# Substitutions in a minibinder against a Paenibacillus protein

A histidine marks one side of this binding site, on a helix it shares with a phenylalanine and an arginine. Much of the remaining site consists of helices rich in leucine and isoleucine. The target is an RNA polymerase alpha subunit C-terminal domain-containing protein from Paenibacillus, possibly a single domain of it, and the binder has 66 residues in three helices.

Target sequence: MNQNVSLKFLFPVPKVFYSFPIHFLRIASSNTSNKGISRILNSLLENEYMTIDDVVNSTMKELTQNRNFGKKGLLILLNLLETISHKPELILETKTLEQGLRDEIELIIQEPLIKEQLLELGINI

Starting binder: SSRFRRARAELIRDPSFRRAADRIARALLRRRRRRGGVSGEDDAEEYEELYFAAFDFMVELYAASQ

Structure prediction before any mutation:
């Protein structure tokens, strides 16, 4: 496998998902509580890989040169990218919104700048 | 509902909606930290939960206004 090729040429992730936070990669795992995946995501965030776009524009060589991100982490990441490339519908699955969290969101969206942004998007609050 | 699902499929392609969800999620996380919340290792998983919740909440409101 070519270590110097951008991952986007190896994994055809739909471009609509590129701006998604890398945390979304967790839904490609069959075990959402896997601590190995959490460690990888935290390592990527620490090295300023914030979105799927940041990851897929990188290479295997560049990723393994980062602190706390080695070959084992790379293999896990590649498997997640492979899965989301073949099952993009997983990223669209809806979770039930708990009332407590809904209440927190309702409080936050009343902040003036956020409220203005939502109105510009056609969301009436 | 089919209205919700159609709106969700449309809005997930809109960077402005994704940016708004990100802003809301970050604000929620900061508010939780001010109230003595835990940070560090759990932040990535907590952010993901908040982002999806914020995004789907916005989709609900958008779909209701159509």

All structures and binding effects here are model predictions, and experiments might show otherwise.

## 1. A27W+E45Q

Carrying A27W+E45Q, the binder is predicted to attach less firmly than the starting design. On binder helix 2, Trp27 keeps alanine's contact with target Ile108 and also reaches Glu111 and Ile114. On helix 3, Gln45 settles against target Arg26. However, binder Ile24 loses target Ile109, and binder Leu28 loses target Ile105. The indole may disturb its neighbours' packing, though neither substitution is isolated.

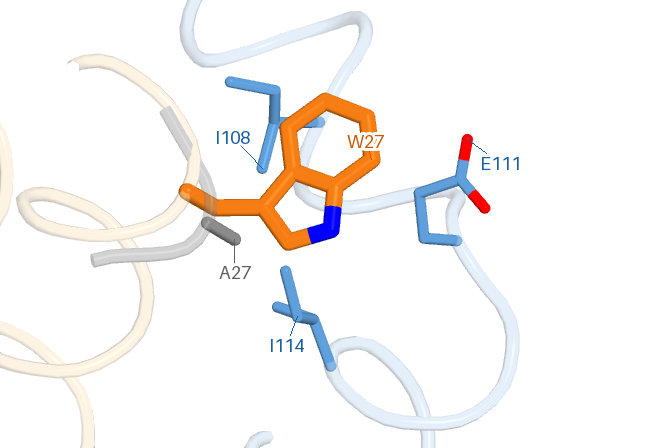
A27W beside target Ile108, Glu111 and Ile114, with the old side chain gray, the new one orange and target residues blue. Dashes in these pictures mark polar contacts in a single prediction; the text counts only contacts that most of the models share.

## 2. E41Q+S65V

The E41Q+S65V variant is expected to bind about as well as the start. Binder position 41, in a loop, makes no lasting target contact with either side chain. Position 65, late in helix 3, only grazes target Gly122 as serine or valine. Binder Tyr62 loses target Ile123, apparently at little cost. Neither substitution is kept.

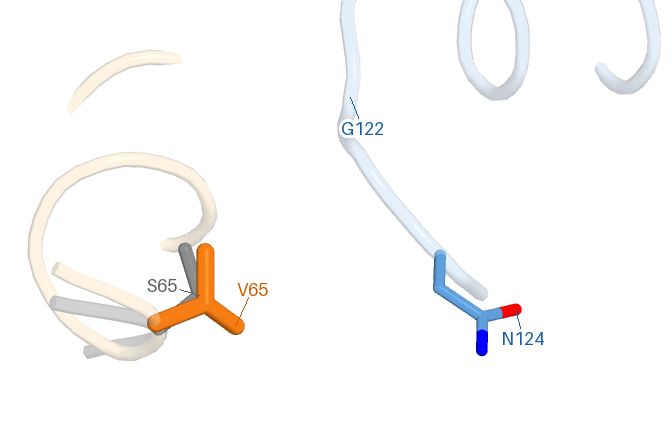
S65V near target Gly122 and Asn124.

## 3. R18H+I24W

Against the target, R18H+I24W makes for a far worse predicted binder. In the starting helix 2, Arg18 lies against target Phe20, and Ile24 against target Ile109 and Ile114. The variant cannot be placed reliably, so its contacts are unknown. Tryptophan may be too large for this aliphatic patch, but the loss of arginine could also matter.

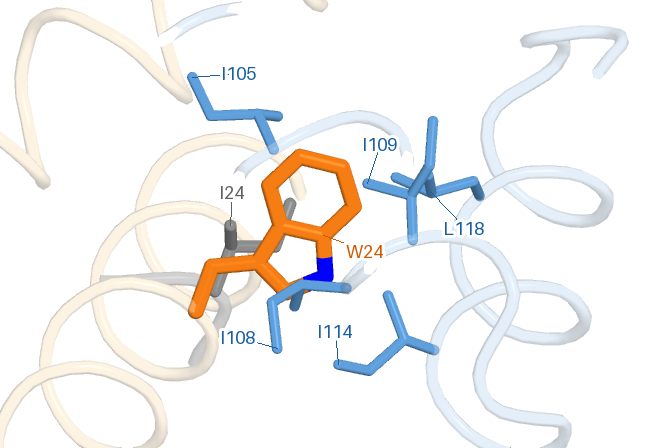
I24W overlaid on the earlier pose, among target Ile105, Ile108, Ile109, Ile114 and Leu118.

## 4. I24F+L61S

With I24F+L61S, the binder is predicted to bind less strongly. Phe24 retains target Ile109 and Ile114 and adds Ile105 and Ile108. On helix 3, the small, polar Ser61 gives up most of leucine's contact with target Ile123. Binder Ser65 gains a hydrogen bond to the target Asn124 backbone, but binder Arg23 loses target Ile114 and Gln117, and binder Phe57 loses target Leu97. Crowding at 24 or lost hydrophobic cover at 61 could be responsible.

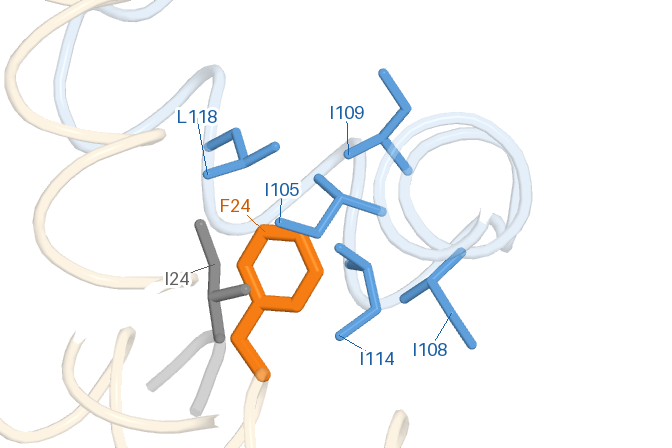
I24F among target Ile105, Ile108, Ile109, Ile114 and Leu118.

## 5. R19M+I24Y

Relative to the best design so far, still the start, R19M+I24Y makes the modelled interaction much weaker. Binder Arg19 only brushes target Gln117, whereas binder Ile24 sits against target isoleucines. No dependable complex emerges for the variant. Every aromatic tried at 24 accompanies a loss, suggesting limited room, although each comes with a second substitution.

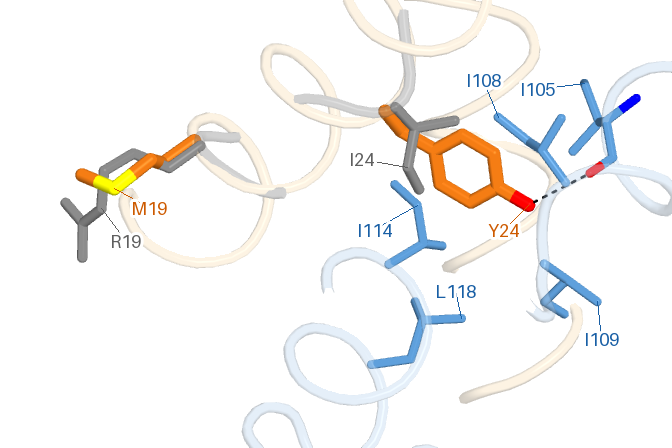
I24Y and R19M, with target Ile105, Ile108, Ile109, Ile114 and Leu118.

## 6. S16I+A53E

In the model, S16I+A53E looks like a far worse binder than the best design so far. Ser16, on binder helix 2, skims target Gln117 and Leu121, while Ala53, on helix 3, rests on target Leu101. The variant's placement is uncertain. Forcing a carboxylate against leucine is a plausible cause, since burying a charge strips it of water.

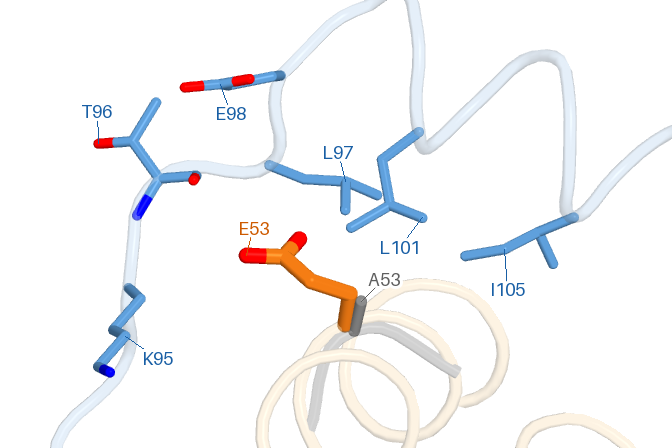
A53E overlaid on the earlier pose, near target Leu97, Glu98, Leu101 and Ile105.

## 7. L28R+A44D

Carrying L28R+A44D, the binder is expected to attach far less firmly. Leu28 on helix 2 originally meets target Glu104, Ile105 and Ile108, and Ala44 on helix 3 lightly touches target His23 and Asn42. The new contacts cannot be resolved. Both substitutions put charge where a nonpolar side chain sat, and either may be costly, even with target Glu104 available as a partner for arginine.

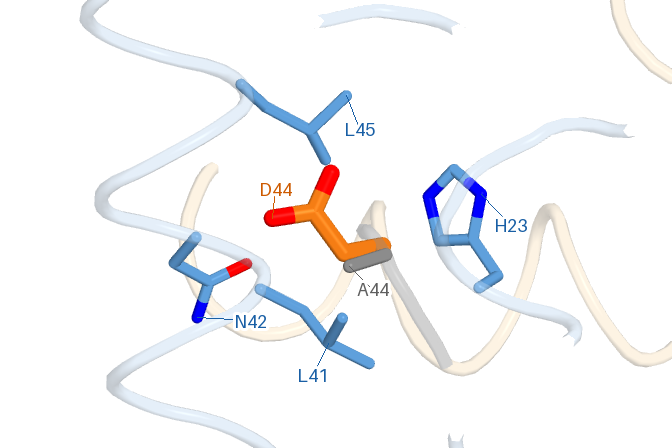
A44D overlaid on the earlier pose, near target His23, Leu41, Asn42 and Leu45.

## 8. E45D

The E45D variant is predicted to bind about equally well. Binder Glu45 has only glancing contact with target Arg26 and Thr32, while the shorter Asp45 forms a salt bridge with Arg26 and a hydrogen bond with target Ser38. These links may simply replace similar ones with water. The starting design stays.

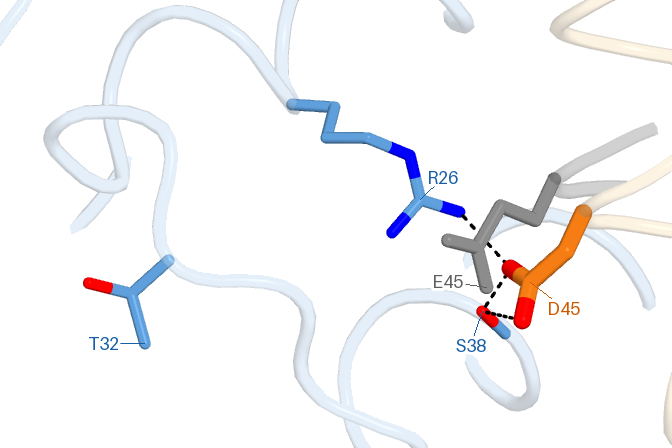
E45D with target Arg26, Thr32 and Ser38.

## 9. A53E

On its own, A53E makes for a far worse computed binder. Alanine's methyl group fits against target Leu101, and with glutamate there is no trustworthy bound arrangement. This substitution is therefore enough to account for variant 6, presumably through its charge, its length or both.

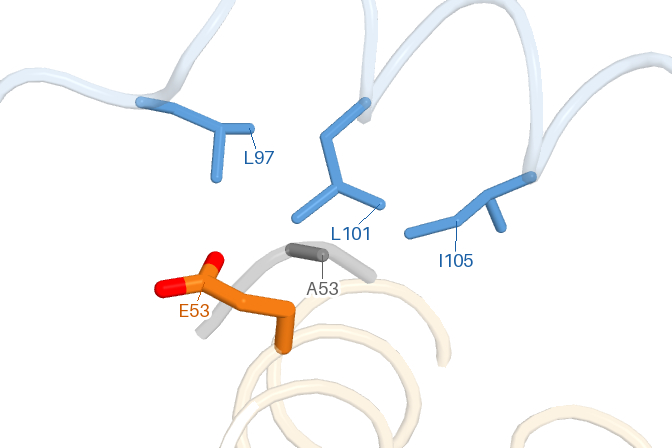
A53E with target Leu97, Leu101 and Ile105.

## 10. F52Y

If the binder takes F52Y, it is predicted to bind less strongly. On helix 3, Tyr52 keeps phenylalanine's contact with target Phe24 and adds Ile27, while binder Arg8 gains a hydrogen bond to the target Ile91 backbone. These contacts do not explain the decline. The added hydroxyl may be poorly satisfied in nonpolar surroundings.

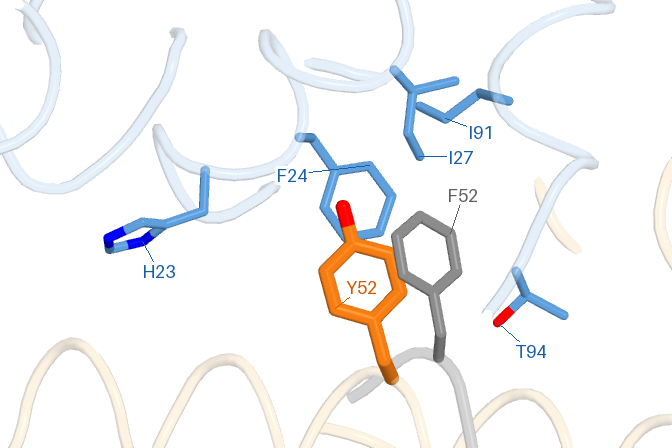
F52Y among target His23, Phe24, Ile27, Ile91 and Thr94.

## 11. R23W+F52K

Relative to the best design so far, R23W+F52K makes the predicted interaction much weaker. The pair replaces binder Arg23, which leans on target Ile114 and hydrogen-bonds to Gln117, and binder Phe52, which meets target Phe24. The model finds no convincing fit. Lysine, like tyrosine, may be too polar at 52, but the share due to Trp23 is unknown.

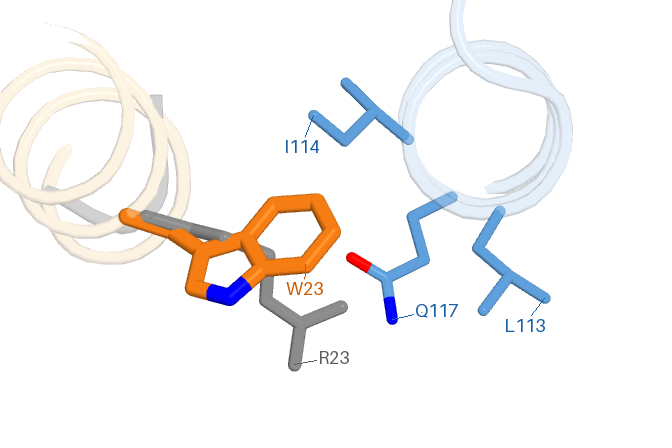
R23W beside target Leu113, Ile114 and Gln117.

## 12. S16I

As modelled, S16I looks neither better nor worse than the best design so far. Ile16 turns serine's faint contacts into packing with target Leu121 and Ile123. Along binder helix 2, Arg19, Ile24 and Ala27 gain contacts, while Phe17, Ala20 and Arg23 lose some. Packing seems to be redistributed without net benefit, and the substitution is not kept.

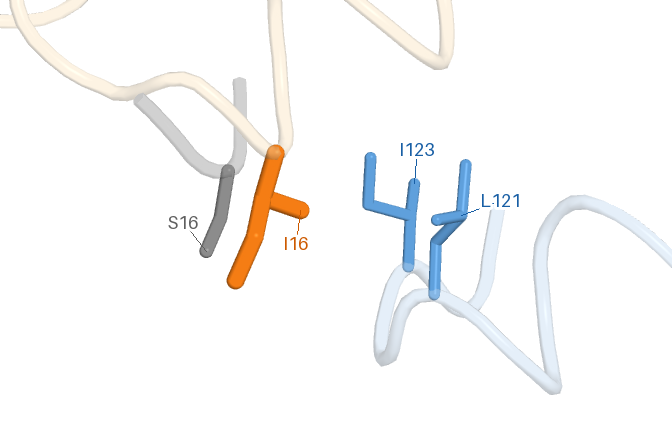
S16I beside target Leu121 and Ile123.

## 13. R32I+E60D

Carrying R32I+E60D, the binder is computed to attach far less firmly. Both original residues form salt bridges: Arg32 on helix 2 with target Glu104, and Glu60 on helix 3 with target Arg102. Isoleucine cannot pair with a charge, and aspartate may fall short of its partner. Without a reliable structure or separate variants, it is unclear which matters more.

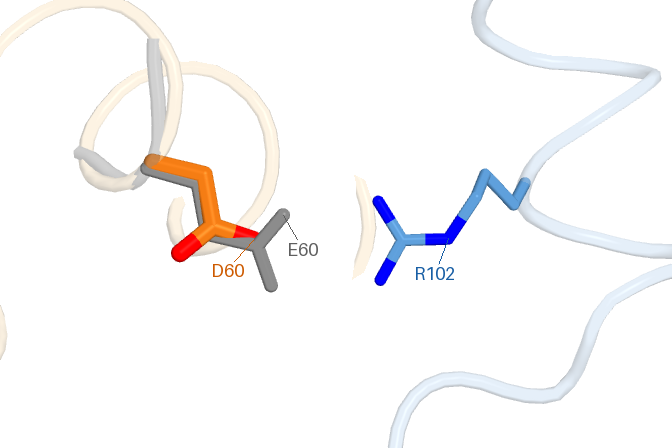
E60D overlaid on the earlier pose, with target Arg102.

## 14. Y51K+S65D

The Y51K+S65D variant is expected to bind worse. Tyr51 on binder helix 3 lies against target Pro21 and Phe24, whereas Lys51 finds no stable partner. The binder adopts a different pose, in which Asp65, replacing a barely engaged serine, forms a salt bridge with target Lys72. That pairing may not make up for the lost aromatic packing.

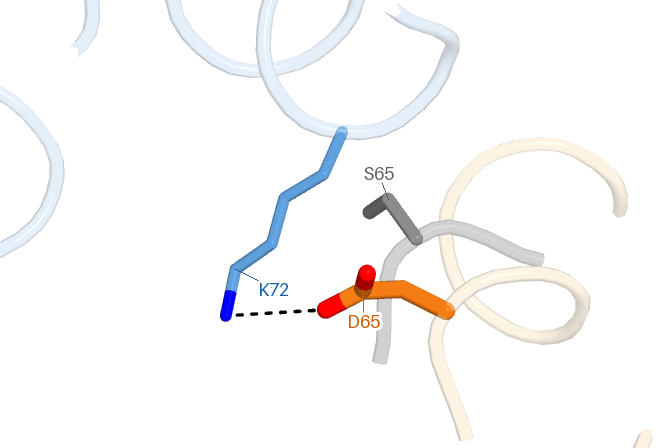
S65D with target Lys72, the old binder overlaid on the new pose.

## 15. E48V

Against the target, E48V makes for a better predicted binder. Glu48 on helix 3 contacts target His23 and Arg26, forming a salt bridge with the latter. Val48 keeps only His23, and binder Arg8 gains a hydrogen bond to the target Ile91 backbone. That bond also appears with F52Y, so it is unlikely to be the whole explanation. A compact nonpolar group may be easier to bury beside the histidine than a carboxylate. This variant becomes the best design so far.

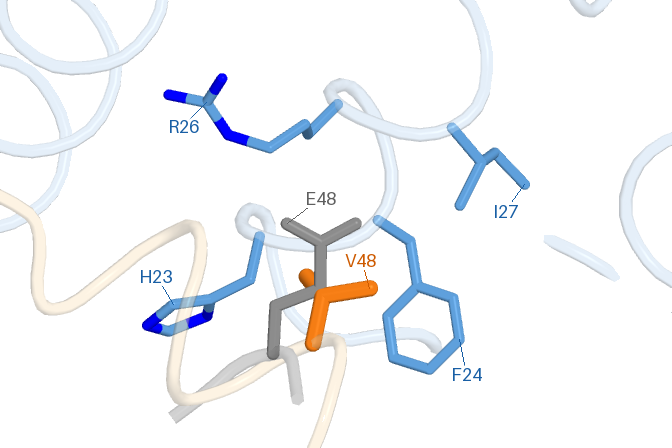
E48V with target His23, Phe24, Arg26 and Ile27.

## 16. R8K+A44F

If R8K+A44F is added to the E48V design, it is predicted to bind much more strongly. Ala44 touches target Leu41, whereas the larger Phe44 meets target His23 and Leu45. On helix 1, Lys8 keeps arginine's packing with target Leu92 and its hydrogen bond to the Glu93 backbone, but drops the backbone bonds to Ile91 and Leu92 and the contact with Thr94.

Elsewhere, binder Arg18 gains a hydrogen bond to the target Val16 backbone, binder Glu45 gains one to target Ser38, and binder Tyr51 reaches target Phe20. Binder Phe17 and Phe57 lose target Ile123 and Ile109, respectively. The new ring plausibly extends the packing around target His23, but neither substitution is tested alone. Both are kept.

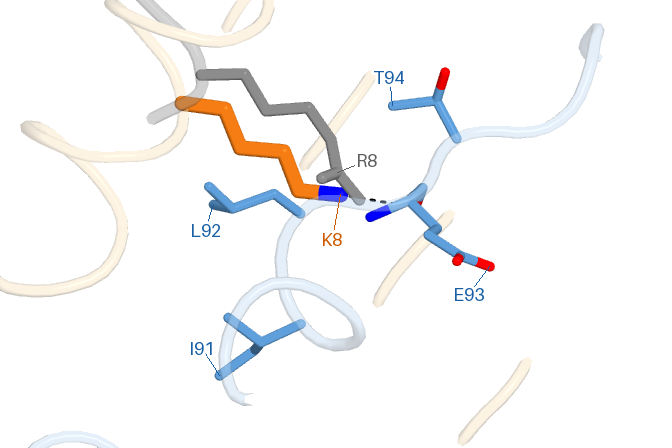
R8K beside target Ile91, Leu92, Glu93 and Thr94.

## The resulting design

The best design overall is R8K+A44F+E48V. It is predicted to bind far better than the start, and its interface is modelled with confidence.

Final binder: SSRFRRAKAELIRDPSFRRAADRIARALLRRRRRRGGVSGEDDFEEYVELYFAAFDFMVELYAASQ

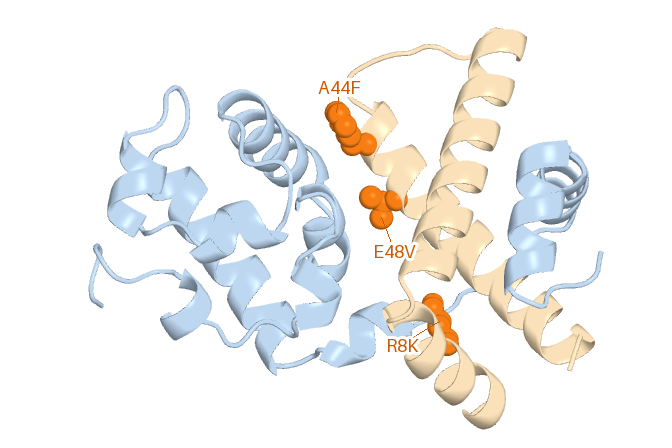
The whole final complex, with the target pale blue, the binder pale orange and the side chains that differ from the start as orange spheres.

## What this target wants from a binder

The predictions favor nonpolar side chains on binder helix 3 around target His23 and Phe24: valine at 48, phenylalanine at 44 (tested only with Lys8), and the original Tyr51 and Phe52. Further along, small Ala53 suits target Leu101, binder Phe57 covers target Leu97 and Ile105, and binder Met58 and Leu61 meet target Ile123. On helix 2, aliphatic Ile24 and Leu28 match the target's isoleucines, while helix 1 lies along target residues 91 to 94. The favored design also keeps the salt bridges from binder Arg32 and Glu60 to target Glu104 and Arg102.

The predictions disfavor glutamate at binder position 53 and tyrosine at 52. Paired substitutions argue more tentatively against aromatics at 24 or 27, charge at 28, 44, 51 or 52, serine at 61, and disturbing both salt bridges together. Extra contacts alone are a poor guide: a new salt bridge at 45 leaves predicted binding about the same, while trading one for valine at 48 improves it.